The target is a type II toxin-antitoxin mRNA interferase toxin of the RelE/StbE family, from the Terrabacteria group, and the starting design is a 94-residue minibinder that lays four strands against it. All structures here are computed models, and the binding outcomes are predictions drawn from them, not measurements.

Target sequence: MYHVEYSKRAKKQIKKLDKSVQRLLFAWIDKNLEGCDNPRQHGKGLTANRANQWRYRIGNYRLICDIQDDKAVILALEFGHRSTIYVRGE

Starting binder: DEEEFLGMLSQSLKKPNGKSLAFVSIYGSPEEENVDYFVSIRSEEKGKFYFEFTKEKEEALKILKEKISKIFKEKLGAEISFKKGKIKLVKILN

The binder's M8, Y27 and F38 gather around target F26, which sits on a helix, while its F23 and E44 rest against target H3 and M1. Binder S10, S25 and Y27 hydrogen-bond to target E34. Salt bridges link binder R42 and K48 to target D30, binder D36 to target K19, and binder E3 and E31 to target K15.

Every mutation is in the binder. Each mutant is built on and compared with the running best, initially this starting design.

What does D36E/K48I do?

Result: The pair is predicted to weaken binding. D36 on the third strand and K48 on the fourth start out paired with target K19 and D30. Glutamate keeps its charge on a longer arm, while isoleucine cannot form a salt bridge. The mutant has no reliable modeled placement, and neither mutation can be blamed alone.

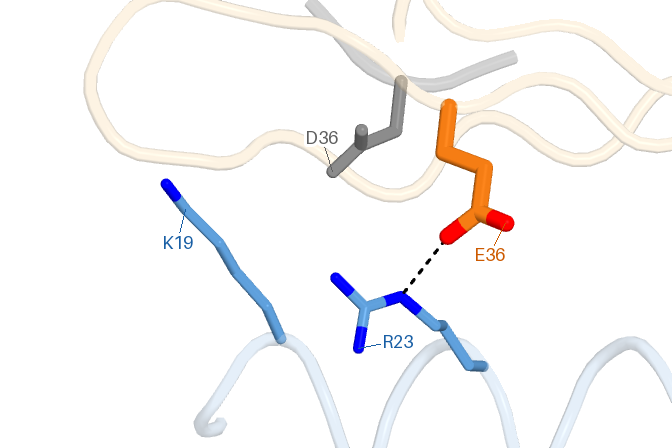
D36E beside target K19 and R23, with the old side chain in gray, the new one in orange and target residues in blue. Throughout, dashed lines are the polar contacts of just the one model drawn; a bond that most other predictions lack is treated as absent in the text.

How does E32S/E44M fare?

Result: Predicted binding is about the same, and the starting design stays. Both positions lie in loops. E32 only grazes target K19, and serine finds no lasting partner. Methionine at 44 leans on target M1 just as glutamate does, suggesting that this contact does not need a charge.

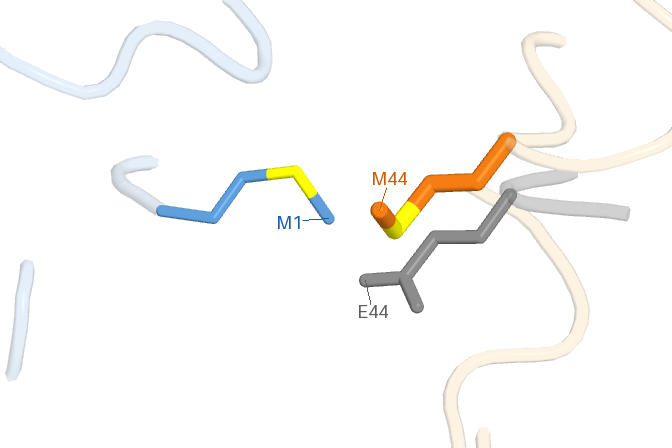
E44M next to target M1.

What happens with F23Y/R42L?

Result: The calculation favors this mutant, which becomes the running best. On the second strand, tyrosine keeps the ring contact with target H3. On the third, leucine gives up arginine's salt bridge to target D30 and its hydrogen bonds to the backbone of target D30 and E34, settling against target M1 and G35 instead.

Binder K48 takes over those backbone bonds in place of its own salt bridge, and binder Y50 now meets target D30. Adding nonpolar contact while keeping the backbone bonded may explain the gain, though the two mutations are not tested separately.

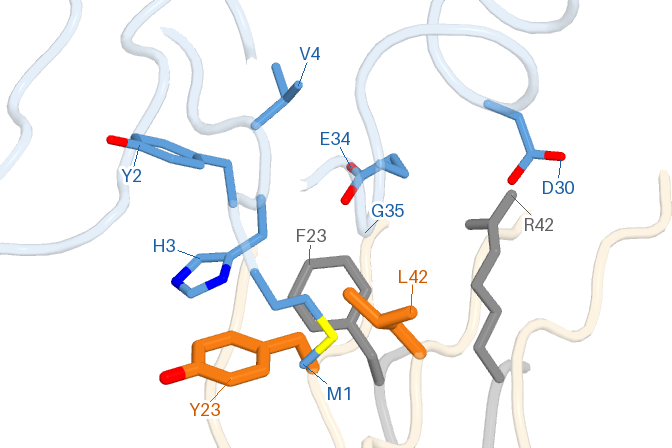
F23Y and R42L with target M1, Y2, H3, V4, D30, E34 and G35.

How about M8Q/S10N, on the first strand?

Result: Binding is predicted to weaken sharply. In the running best, M8 lies against target Y6, K11 and F26, and S10 touches target E5. The mutant cannot be placed with confidence. A polar amide may be a poor substitute for methionine beside two aromatic rings, but this pair cannot separate the two effects.

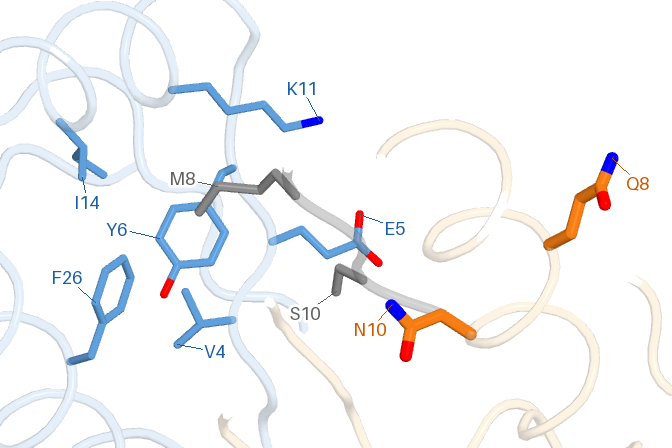
M8Q/S10N laid onto the earlier pose, with target V4, E5, Y6, K11, I14 and F26.

What does S10N do alone?

Result: It is strongly disfavored by the calculation, even with M8 intact. Serine sits against target E5, while the asparagine mutant has no dependable pose to inspect. The longer polar side chain may fit badly beside the target's strand, or asparagine's low preference for strands may matter.

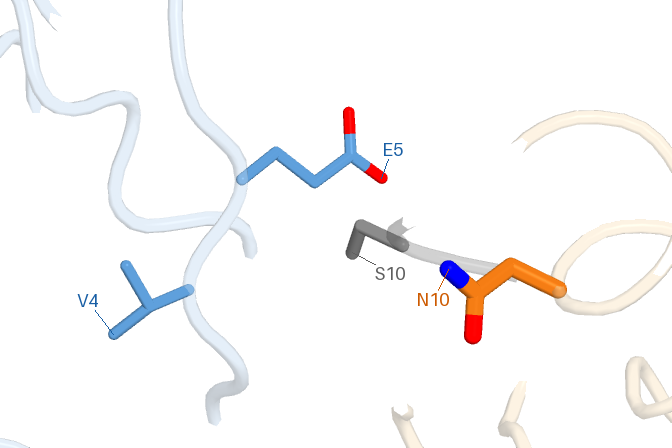
S10N overlaid on the earlier pose, beside target V4 and E5.

Where does S25K lead?

Result: It is predicted to strengthen binding greatly and joins the running best. Serine on the second strand offers a hydrogen bond to target E34. Lysine makes that a salt bridge and also hydrogen-bonds to target H3 and the backbone of target V4, while binder S10 gains a hydrogen bond to target E5. Lysine's reach and positive charge probably let it serve both the acidic loop residue and the neighboring strand.

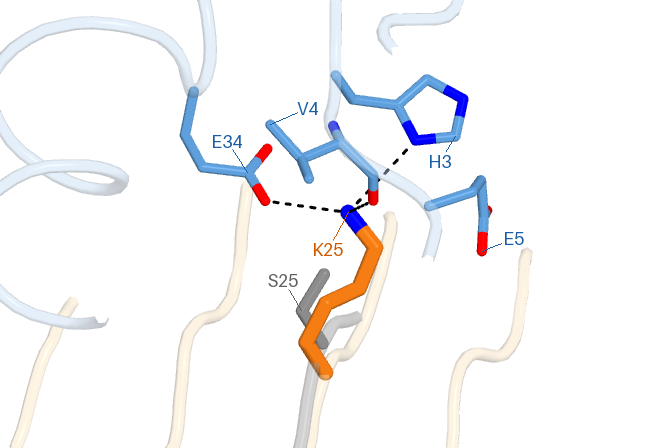
S25K among target H3, V4, E5 and E34.

What is the effect of M8N?

Result: The calculation heavily disfavors it. Methionine spans target Y6, K11 and F26, whereas asparagine merely brushes K11. Nearby contacts rearrange too, with binder Y27 leaving target I14 and Q22 for target Y6. A short polar side chain seems unable to cover this largely hydrophobic patch.

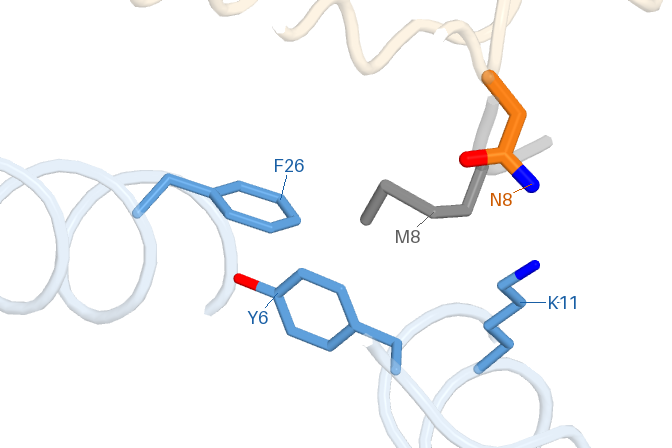
M8N with target Y6, K11 and F26.

How does F38Y compare?

Result: The prediction is essentially unchanged, so F38 stays. Either ring on the third strand lies against target R23 and F26. The shared aromatic ring appears to do the work, with little added by the hydroxyl.

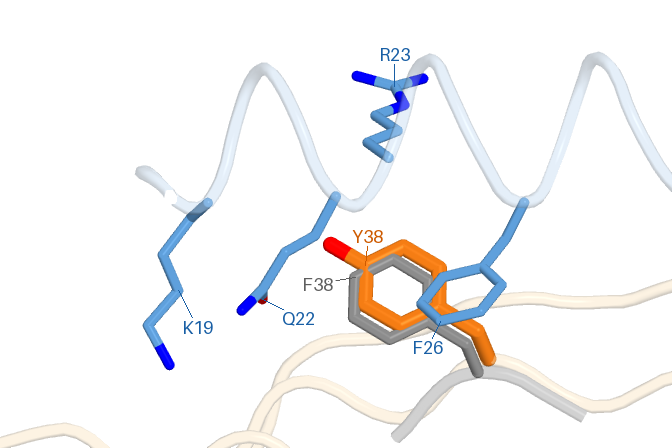
F38Y beside target K19, Q22, R23 and F26.

What comes of L42S?

Result: Much weaker binding is predicted. Leucine in the running best nestles against target M1, H3 and G35, and the serine mutant yields no trustworthy placement. Serine is small and polar, so lost nonpolar contact is a plausible cause.

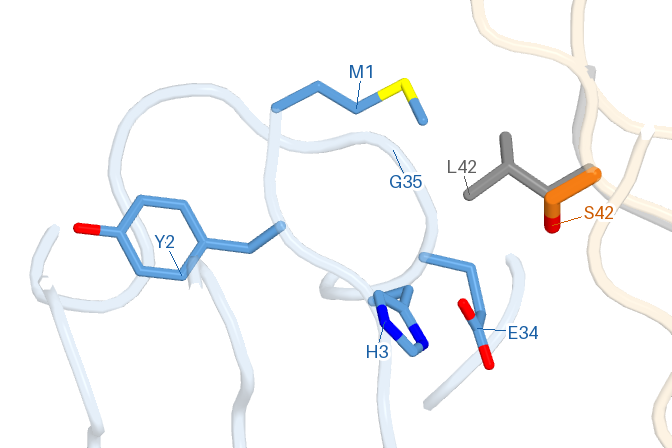
L42S laid onto the earlier pose, with target M1, Y2, H3, E34 and G35.

What about E44D/Y50R?

Result: This mutant is disfavored by a wide margin in the calculation. Beforehand, loop residue E44 touches target M1, and Y50 on the fourth strand rests on target D30. Arginine might look like a natural partner for that aspartate, but the model settles on no convincing complex. The shorter loop side chain, the missing ring or both could be responsible.

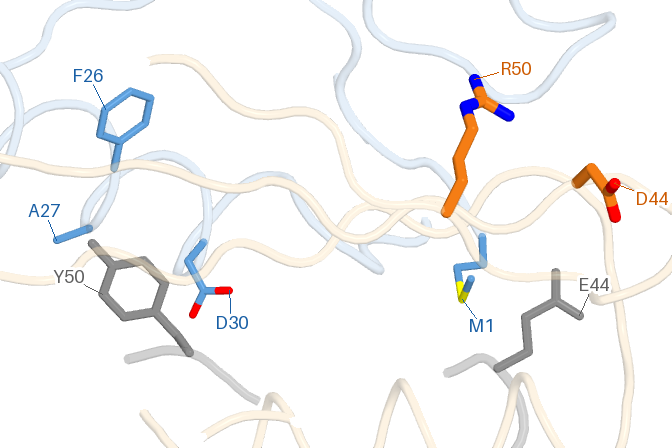
E44D/Y50R superimposed on the earlier pose, with target M1, F26, A27 and D30.

How does the binder respond to S10P/Y23S?

Result: Predicted binding weakens steeply. S10 normally hydrogen-bonds to target E5 and Y23 covers target M1 and H3, but the mutant's contacts are uncertain. Proline removes a backbone hydrogen-bond donor from a strand, and serine removes a broad aromatic surface, so either could be costly.

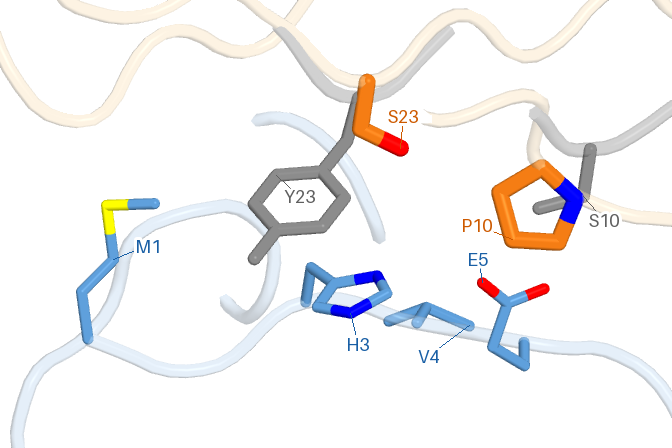
S10P/Y23S laid onto the earlier pose, near target M1, H3, V4 and E5.

What does F38R/Y50R change?

Result: The calculation strongly disfavors the pair. Position 38 trades target R23 and F26 for target A27, and position 50 hardly reaches target D30. The binder shifts, losing contacts from its M8, S10 and Y23 to target K11, E5 and M1, respectively. Replacing two flat rings with flexible, charged chains apparently unsettles the wider interface.

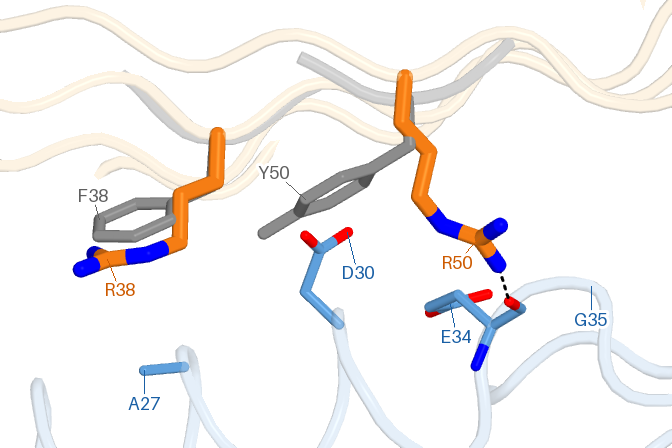
F38R/Y50R with the old binder laid onto the new pose, beside target A27, D30, E34 and G35.

How does L42T fare?

Result: It is predicted to weaken binding substantially. Threonine still touches target M1 and H3 but misses target G35. Binder Y23 also loses target M1, and binder K25 loses its hydrogen bond to target H3, though each picks up another contact. Together with L42S, this suggests that the site prefers a larger nonpolar side chain to a small hydroxyl-bearing one.

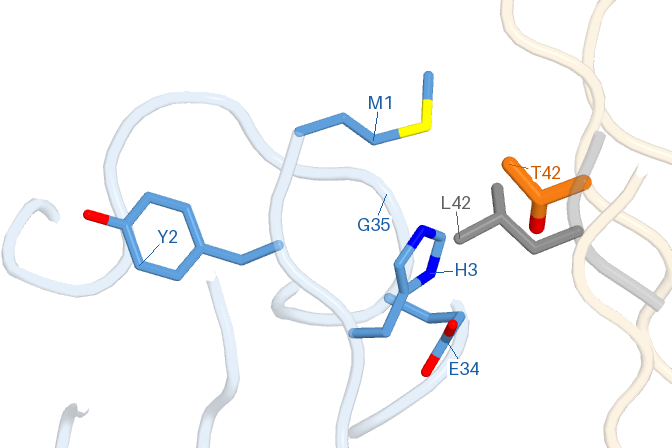
L42T among target M1, Y2, H3, E34 and G35.

What happens with K48P?

Result: Computed binding is far weaker. Lysine hydrogen-bonds to the backbone of target D30 and E34, which proline's side chain cannot do. Proline may also distort the fourth strand, and without a reliable pose the two explanations cannot be told apart.

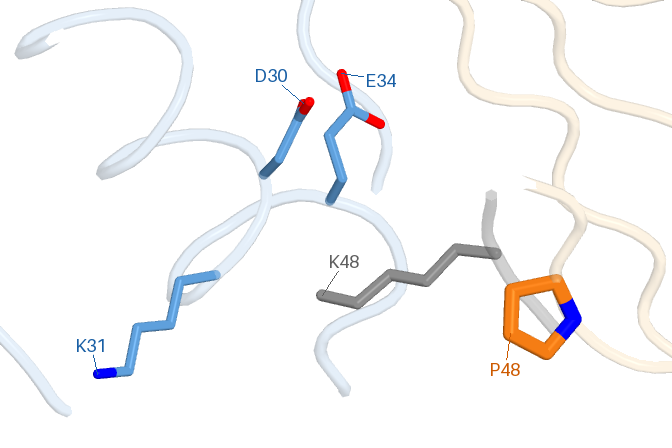
K48P near target D30, K31 and E34.

What does D36I bring?

Result: It is favored by the calculation and carried into the running best. Aspartate's salt bridge with target K19 gives way to isoleucine packing against the same lysine. Binder F38 gains target Q22 as binder Y27 lets go of it, and binder Y50 gains target A27. Lysine has a long hydrocarbon stem and isoleucine suits strands, which may together outweigh the lost charge pair.

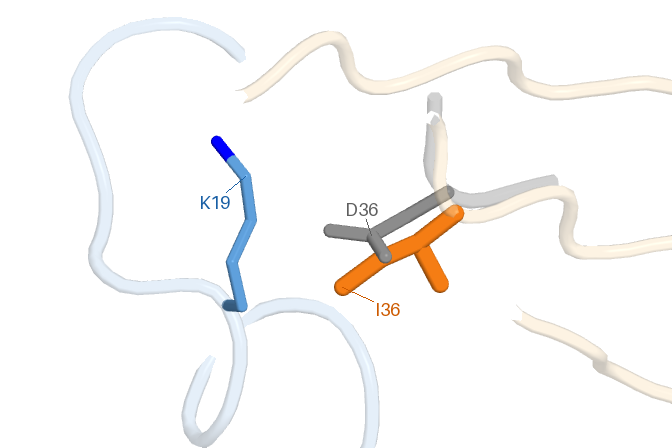
D36I beside target K19.

How about Y27E?

Result: This mutation is predicted to weaken binding severely. From the second strand, tyrosine presses against target I14 and F26, and the glutamate mutant has no well-defined placement. The likely cost is putting a charge against hydrophobic side chains that cannot replace the water around it.

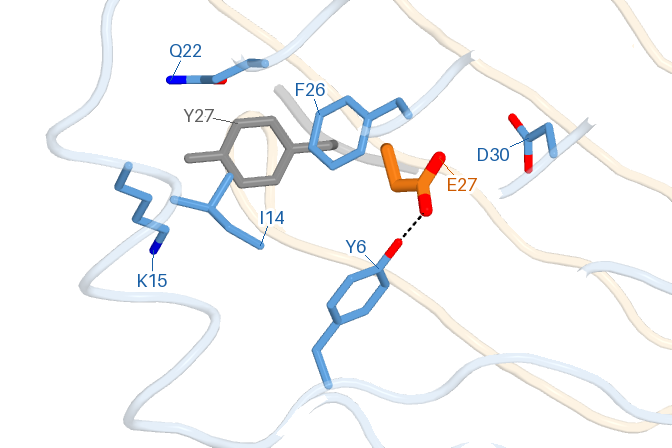
Y27E with target Y6, I14, K15, Q22, F26 and D30.

What is the effect of S10V?

Result: The calculation is indifferent, and S10 is retained. Valine exchanges the hydrogen bond to target E5 for contact with target Y6, and binder K25 adds packing against target E34. Serine's hydroxyl thus seems replaceable, and the contrast with S10N may reflect valine's compact, strand-friendly shape.

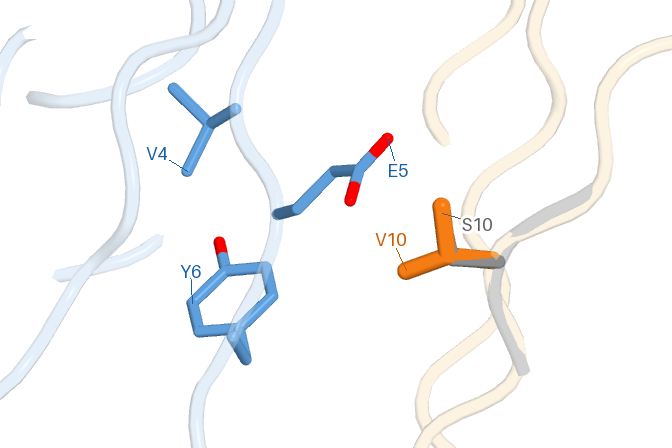
S10V alongside target V4, E5 and Y6.

The best design of the series carries F23Y/S25K/D36I/R42L. The calculation favors it strongly over the start and models its interface with confidence.

Final binder: DEEEFLGMLSQSLKKPNGKSLAYVKIYGSPEEENVIYFVSILSEEKGKFYFEFTKEKEEALKILKEKISKIFKEKLGAEISFKKGKIKLVKILN

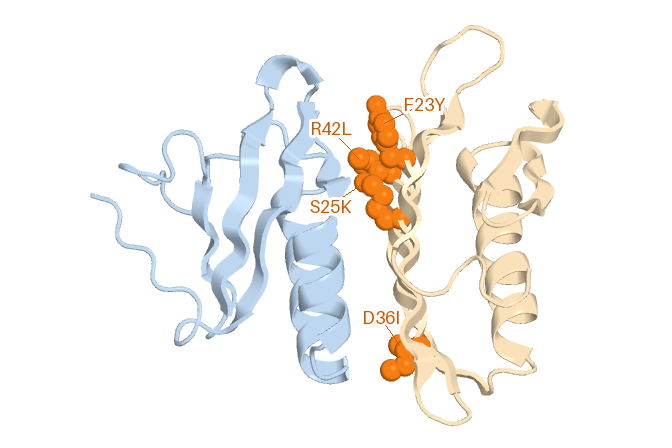
The whole final complex, with the target in pale blue, the binder in pale orange and side chains that differ from the start as orange spheres.

For this target, the predictions favor a sheet that covers the region around target F26 with nonpolar and aromatic side chains. On the binder, that means methionine at 8, tyrosine at 27 and either phenylalanine or tyrosine at 38, with isoleucine at 36 against target K19. Leucine at binder position 42 covers a second patch at target M1 and G35. Binder Y23 and Y50 extend these surfaces, although they are only ever changed alongside other positions.

The favored polar contacts come from long side chains: binder K25 reaching target E34, H3 and the V4 backbone, and binder K48 reaching the backbone of target D30 and E34. Binder position 10 accepts serine or valine, and loop positions 32 and 44 tolerate serine and methionine.

The predictions argue against small polar residues at binder positions 8 and 42, asparagine at 10, glutamate at 27, and arginines replacing the rings at 38 and 50 together. Both mutants that put proline in an interface strand are also strongly disfavored.